The target is the PTS lactose/cellobiose transporter subunit IIA from Gammaproteobacteria.

Target sequence: MDNSEMEGLLIELITNAGEARSCAMQALYTARENKWQEVDECLRQAKQAVREAHKIQTRLIGMDEGEGKVKVTLITVHAQDHLMNALLCLDLAEEIIVLRKEIAVSQ

Starting nanobody binder, numbered sequentially along the chain: QVQLAESGGGLVQPGGSLRLSCSASGGFKGFEEMGWYRQAPGKQRELVASIRLTRDGSTNYADSVKGRFTISRDNVEKRVYLEMNNLKPEDTAVYYCNAETRFDEYWGQGTQVTVSS

A model of the two together, with the target as the first chain:
């Protein structure tokens, strides 16, 4: 595997994970204002970024061939941290948004 | 591999009704949201209606169909339906079923709906 190709994939993974987390957080901020259509758009953008990040992770798994062919470095671990953070943030954001909707309806 | 199958399209007069159905091979396993998109000739594909299969089960509708279309799910039959009432010529399009999992998105092959007198 080419080191330049690997670095490019990891940067793209981090970028998409960061976008997913940013959009999830924007959905939460927007939910404070009860702008539910904008919240839905933010969530759709977050989910799209997750899909892009996941495509890259799937490619890395394919390159590894289940045999450790992809060298694990600090930057590889760092990229994984970003993806896992984004996934958890999105899951929690969606639950908090459900709660906010229930509160808004009861008022 | 997930396959979505649409049914219920056809020719109908203005003011008429149709019910679209979408089934998924293997049921709803892993699905978080399903919905309907449509594409008229020369136009971009647009969201018509969606329903969340997890969490609160919320629905979303395009402004052009609110009050006329209803999306619903049947957990026993593992189907999602689009009830289309008071159909108008501008509703003429190919309607596509869409399903989303956490990491993937799937599309049906589409079903033609034609509203013409």
């Amino acid at each position: 595997m080419d080191n330049s190709e690997m670095e490019g994939l990891l940067i793209e993974l981090i970028t998409n994970a960061g976008e997913a987390r940013s959009c999830a957080m924007q959905a939460l901020y927007t939910a404070r204002e009860n702008k539910w259509q904008e919240v839905d758009e933010c969530l759709r953008q977050a989910k799209q970024a997750v899909r892009e990040a996941h495509k890259i992770q799937t490619r890395l798994i394919g390159m590894d061939e289940g045999e450790g062919k992809v060298k694990v470095t600090l930057i590889t671990v760092h990229a994984q941290d970003h993806l896992m953070n984004a996934l958890l943030c999105l899951d929690l954001a969606e639950e908090i948004i459900v709660l906010r909707k229930e509160i808004a309806v009861s008022q | 591999q997930v396959q979505l199958a649409e049914s219920g399209g056809g020719l109908v007069q203005p003011g008429g009704s149709l019910r679209l159905s979408c089934s998924a091979s293997g049921g709803f396993k892993g699905f978080e949201e399903m919905g309907w998109y449509r594409q008229a000739p020369g136009k971009q594909r647009e969201l018509v209606a969606s329903i969340r299969l997890t969490r609160d089960g919320s629905t979303n509708y395009a402004d052009s169909v609110k009050g006329r279309f209803t999306i619903s799910r049947d957990n026993v039959e593992k189907r999602v339906y689009l009830e289309m009432n008071n159909l108008k010529p501008e509703d003429t399009a190919v309607y596509y079923c869409n399903a989303e999992t956490r990491f993937d998105e799937y599309w049906g092959q589409g079903t033609q709906v034609t509203v013409s007198s």

All structures and outcomes here are computed predictions, untested by experiment.

## Round 1: R55Y and F103Y

In the binder's CDR2 loop, R55 forms salt bridges with target D91, E94 and E95 and rests against V98. In CDR3, F103 lies against target V50, H54 and L87.

With R55Y and F103Y, the binder plausibly binds worse, according to the prediction. It cannot be placed reliably on the target. Losing a positive charge beside three acids is a likely cause, though the added hydroxyl at 103 may contribute. The starting design remains the running best.

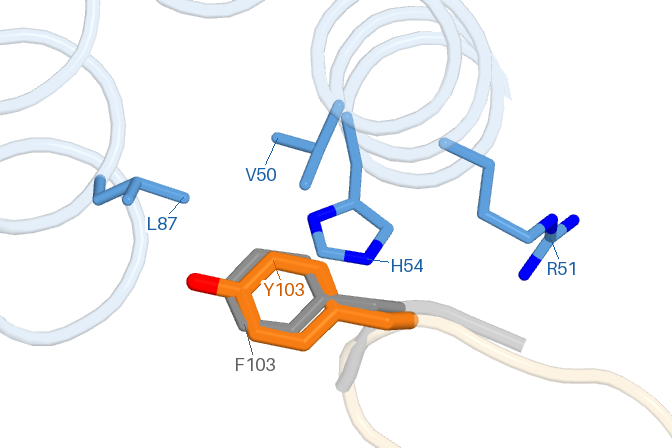
F103Y beside target V50, R51, H54 and L87, with the old side chain gray, the new one orange and target residues blue. In every panel, a dashed line is a polar contact in that particular model; the text counts only contacts that most of the models share.

## Round 2: R55K and E100G

Binder R55 faces the target's three acids, while E100 in CDR3 forms a salt bridge with target R51.

Assuming the binder acquires R55K and E100G, the complex is predicted to be more stable. K55 keeps the salt bridge to target E95 and lies along E94 and V98. G100 only grazes target R51, but the backbone of binder T101 now hydrogen-bonds to it. Glycine may let the loop settle closer, although neither change is tested alone. Both are carried forward.

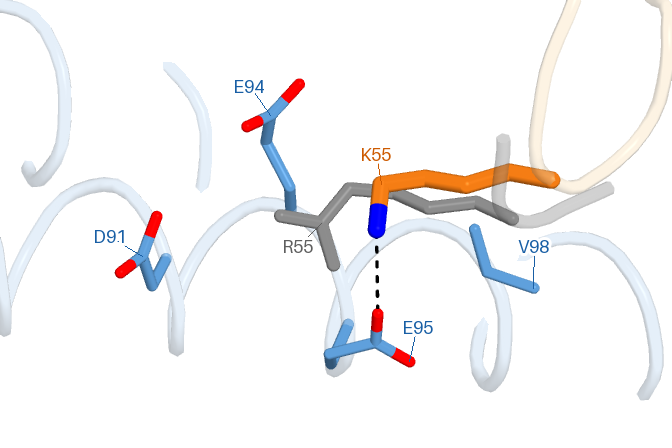
R55K beside target D91, E94, E95 and V98.

## Round 3: E33G

Binder E33, in CDR1, has only marginal contact with target K47 in the running best.

The predicted binding outcome for E33G, relative to the running best, is a loss. G33 makes no lasting contact. The acid may offer longer-range attraction to the basic target surface, or glycine may loosen the loop. E33 stays.

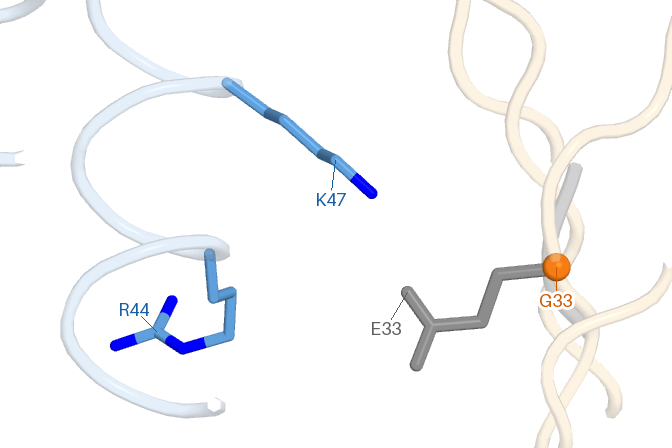
E33G near target R44 and K47.

## Round 4: K55G and G100E

Binder K55 touches target E94 and V98 and pairs with E95, while G100 brushes R51.

Set against the running best, the K55G/G100E variant is predicted to bind far less well. No dependable pose emerges, and both changes are dropped. The starting design docked with E100, so stripping the side chain from 55 is the stronger suspect.

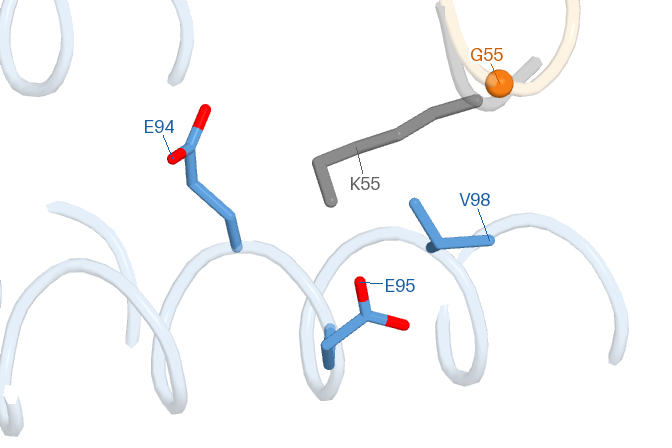
K55G, overlaid on the earlier pose, with target E94, E95 and V98.

## Round 5: R102E and F103Y

In CDR3, binder R102 forms a salt bridge with target D91 and a hydrogen bond to the backbone of L87. F103 covers target V50, H54 and L87.

With R102E and F103Y, the modelled complex seems far more loosely bound. Its arrangement is uncertain. Glutamate would face the like charge of target D91, a plausible penalty that cannot be separated from the tyrosine's effect. Neither is kept.

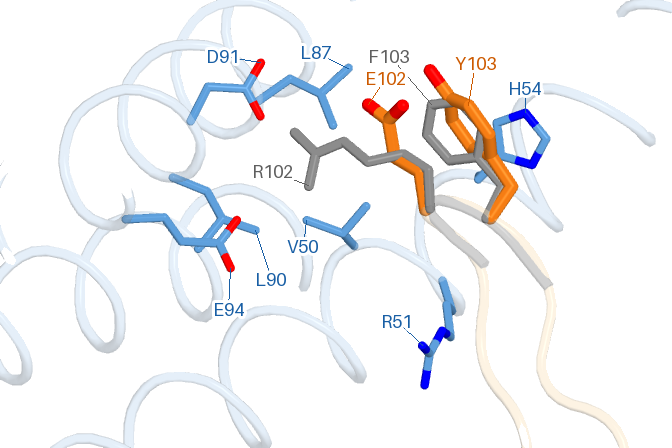
R102E and F103Y, overlaid on the earlier pose, near target V50, H54, L87 and D91.

## Round 6: S50A and F103L

Binder S50, in CDR2, skims target R44, and F103 spans V50, H54 and L87.

The S50A/F103L variant shows essentially unchanged predicted binding. A50 still skims target R44, while the smaller L103 retains only H54. A new salt bridge between binder E32 and target K47 may offset the lost nonpolar contact. The running best stands.

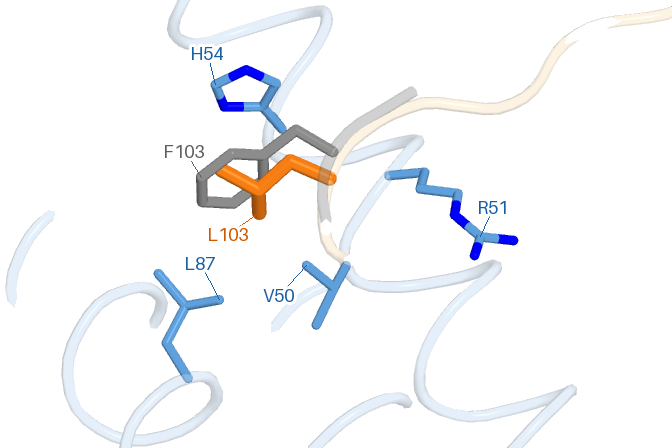
F103L beside target V50, R51, H54 and L87.

## Round 7: D56W

Binder D56, in CDR2, forms a salt bridge with target K101.

With D56W in place, the binder is expected to bind worse. The model finds no convincing placement. Tryptophan removes a charge pair and adds bulk that this design may not accommodate. D56 stays.

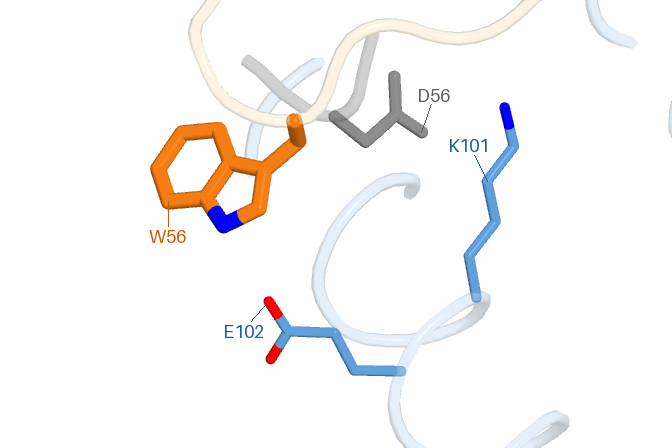
D56W, overlaid on the earlier pose, near target K101 and E102.

## Round 8: E33Y and D56E

Binder E33 sits at the fringe of target K47, and D56 pairs with target K101.

Should the binder acquire E33Y and D56E, the complex is predicted to be far less stable. The pose becomes unreliable. D56E preserves charge, so suspicion falls on losing E33, as in round 3, but the longer acid at 56 could also fit poorly. Both are discarded.

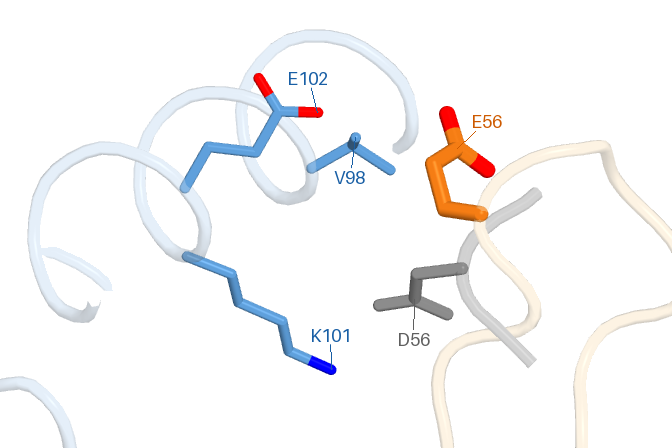
D56E near target V98, K101 and E102.

## Round 9: E32H and E33N

The binder's CDR1 acids, E32 and E33, each lightly touch target K47.

Against the running best, the computed outcome for E32H with E33N is a large loss. No trustworthy pose results. Removing two negative charges near target R44 and K47 probably weakens an attraction that the sparse contacts understate. Both acids stay.

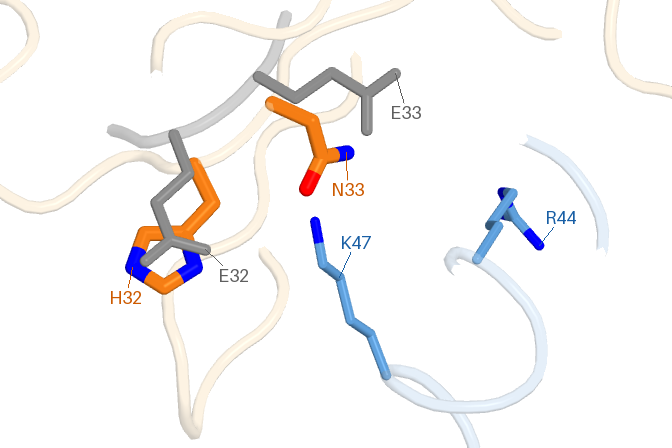
E32H and E33N near target R44 and K47.

## Round 10: T101A

Binder T101, in CDR3, hydrogen-bonds to target R51 through its backbone.

When the T101A variant is set against the running best, its predicted binding is superior. A101 makes the same bond, so the contacts do not explain the gain. Removing a branched side chain may ease the loop's shape. T101A is carried forward.

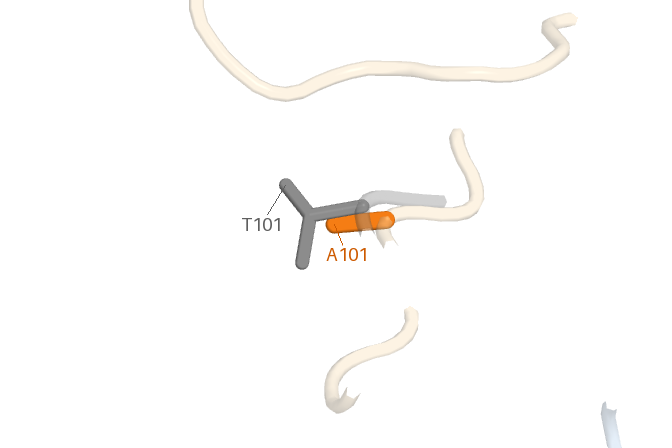
T101A, with no target residue close enough to be drawn.

## Round 11: D56W

In the design carrying A101, binder D56 rests on target V98 and pairs with K101.

With D56W, the predicted complex seems more loosely bound. W56 leans on target E102, and binder N60 gains a hydrogen bond to target D40, but binder K55 loses its hold on E94, E95 and V98. The ring apparently settles at its neighbor's expense, and the change is dropped.

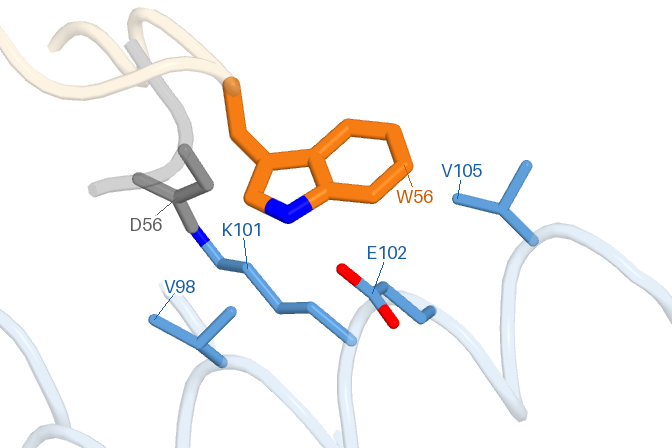
D56W near target V98, K101, E102 and V105.

## Round 12: F31I and D56W

Binder F31, in CDR1, has no stable target contact, while D56 meets target V98 and K101.

The F31I/D56W variant shows poorer predicted binding. I31 makes no steady contact either. W56 touches target V98 and E102 and hydrogen-bonds to E102 and, through backbone, K101. Binder S58 bonds to target D40. Yet K55 again loses its contacts, which probably outweighs these additions. Neither change is kept.

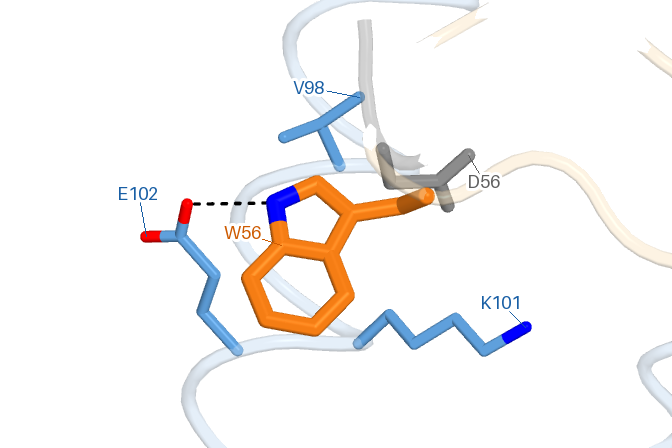
D56W beside target V98, K101 and E102.

## Round 13: R52E and G100V

Binder R52, in CDR2, lies near the like-charged target K101, and G100 just reaches target R51.

With R52E and G100V, the binder is predicted to bind much worse. It has no well-defined pose. Reversing the charge might relieve repulsion, but the target also has acids in this region, and valine may crowd CDR3. Either could be responsible, and both are dropped.

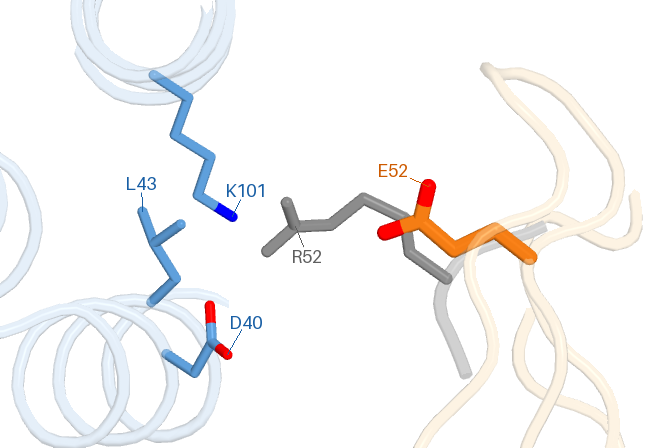
R52E near target D40, L43 and K101.

## Round 14: G100S and D104F

In CDR3, binder G100 and D104 both have faint contact with target R51.

If the binder acquires G100S and D104F, the complex is expected to be far less stable. The docking is unresolved. Serine restricts the backbone more than glycine, and phenylalanine removes an acid near target R51, so either might unsettle the loop. The running best stands.

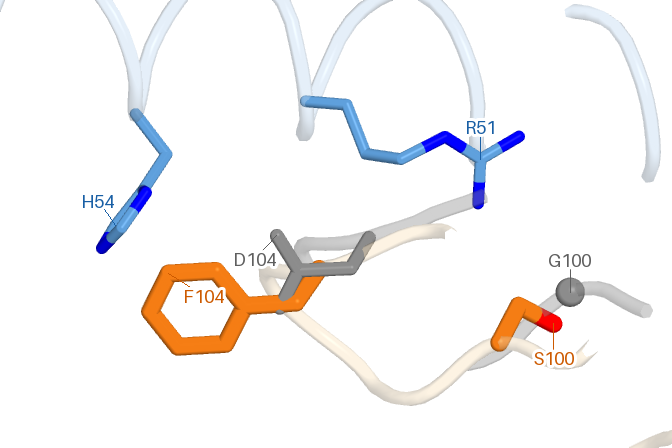
G100S and D104F near target R51 and H54.

## Round 15: D56W and T59I

Binder D56 touches target V98 and pairs with K101. T59, also in CDR2, has no persistent target contact.

The predicted outcome for D56W with T59I, compared with the running best, is a gain. W56 now nestles against target L43, I97, V98 and K101 and hydrogen-bonds to D40, while binder K55 keeps its contacts. Binder S58 and N60 also bond to target D40, although the S58 bond to target K101 and the binder K66 bond to target Q37 disappear.

Only T59I distinguishes this variant from round 11. Since I59 makes no steady contact, it probably acts indirectly, perhaps stiffening the strand so that the ring reaches a nonpolar site. Both changes are carried forward.

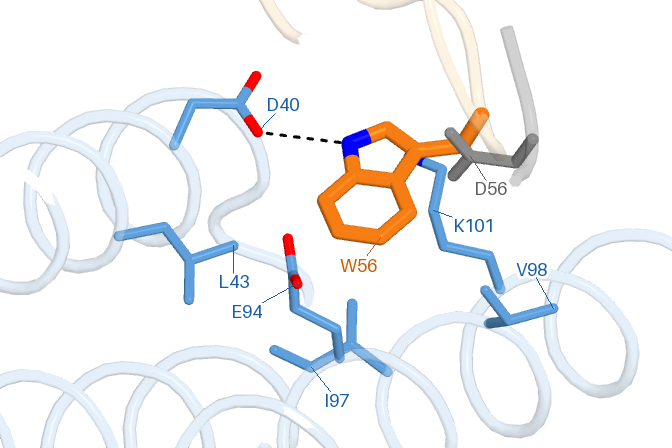
D56W among target D40, L43, E94, I97, V98 and K101.

## Round 16: G100Y and D104N

Binder G100 grazes target R51, and the backbone of D104 hydrogen-bonds to it.

Set against the running best, the G100Y/D104N variant is far inferior in predicted binding. No reliable pose is found. Asparagine could keep a backbone bond, so the tyrosine's bulk or the lost charge is the likelier cause. Neither change is kept.

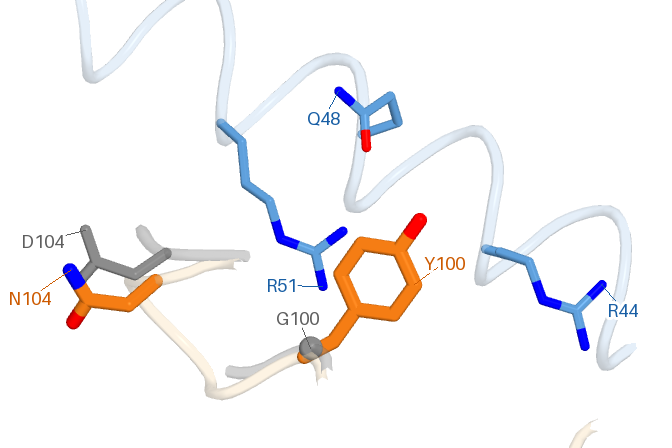
G100Y and D104N, overlaid on the earlier pose, near target R44, Q48 and R51.

## Round 17: W56D and F103Y

Binder W56 touches target D40, L43, I97, V98 and K101, while F103 covers V50, H54 and L87.

With W56D and F103Y, the computed complex seems more loosely bound. D56 touches target V98 and pairs with K101, but misses L43 and I97. Y103 loses target L87. Binder R52 loses a salt bridge to target E94, and binder S58 its bond to D40. Reduced nonpolar contact at either site could explain the decline. W56 and F103 stay.

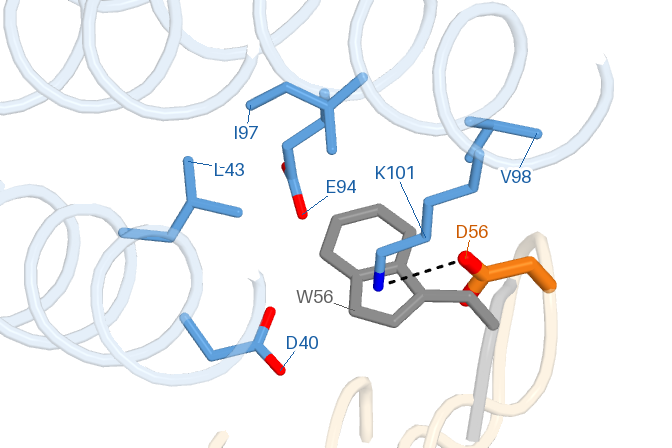
W56D among target D40, L43, E94, I97, V98 and K101.

## Round 18: S50A and G57H

Binder S50 now hydrogen-bonds to target R44, and G57, in CDR2, makes no regular contact.

The S50A/G57H variant shows better predicted binding. A50 only skims target R44, and H57 has no steady partner. In the binder's framework, N60 gains a hydrogen bond to target R44 and K66 regains one to Q37. Binder K55 loses target V98, and binder E105 loses R51. A small repositioning may be responsible, but neither change can be credited alone. Both are kept.

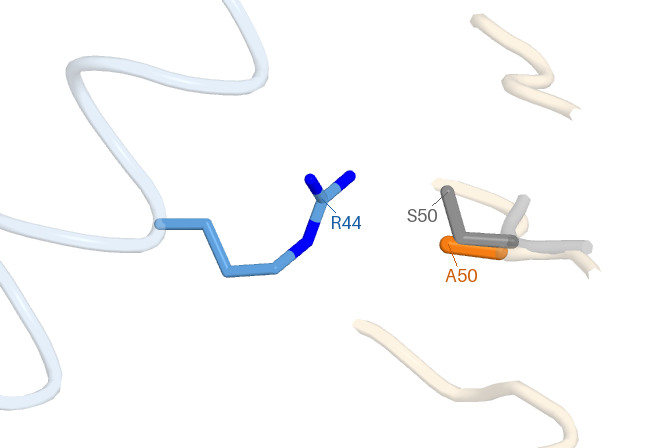
S50A beside target R44.

## What the target favors

The best design overall carries S50A, R55K, D56W, G57H, T59I, E100G and T101A. It is predicted to bind far better than the start, with a confidently modelled interface.

Final sequence: QVQLAESGGGLVQPGGSLRLSCSASGGFKGFEEMGWYRQAPGKQRELVAAIRLTKWHSINYADSVKGRFTISRDNVEKRVYLEMNNLKPEDTAVYYCNAGARFDEYWGQGTQVTVSS

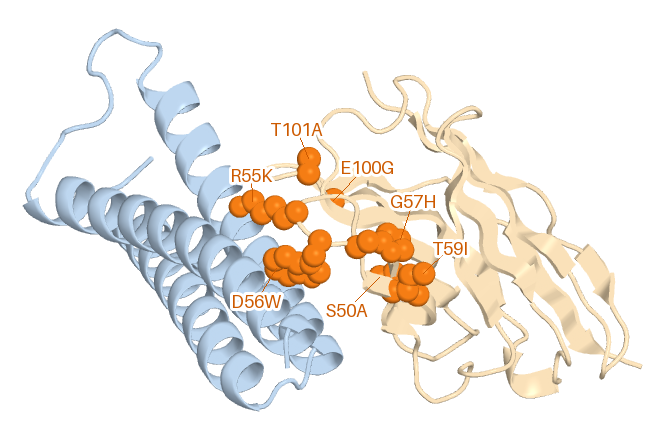
The final complex, with the target pale blue, the binder pale orange and side chains that differ from the start as orange spheres.

On this helical surface, the predictions favor matching each charged patch. Positive side chains at binder 52, 55 and 102 meet target D91, E94 and E95, while acids at binder 32 and 33 meet target K47 and R44.

Two aromatic residues supply nonpolar contact. Binder F103 covers target V50, H54 and L87, though leucine is tolerated alongside S50A. Binder W56 fits against target L43, I97, V98 and K101, but is favored only with I59 present. Polar binder residues S58, N60 and K66 add hydrogen bonds to target D40, R44 and Q37. Small residues at binder 100 and 101 appear to suit CDR3, whose backbone bonds to target R51.

The predictions argue against removing E33 or adding bulk that displaces K55. Losing the charge at binder 52, 55, 102 or 104, enlarging G100 and placing tyrosine at 103 also look unfavorable, although each was tried only alongside another change.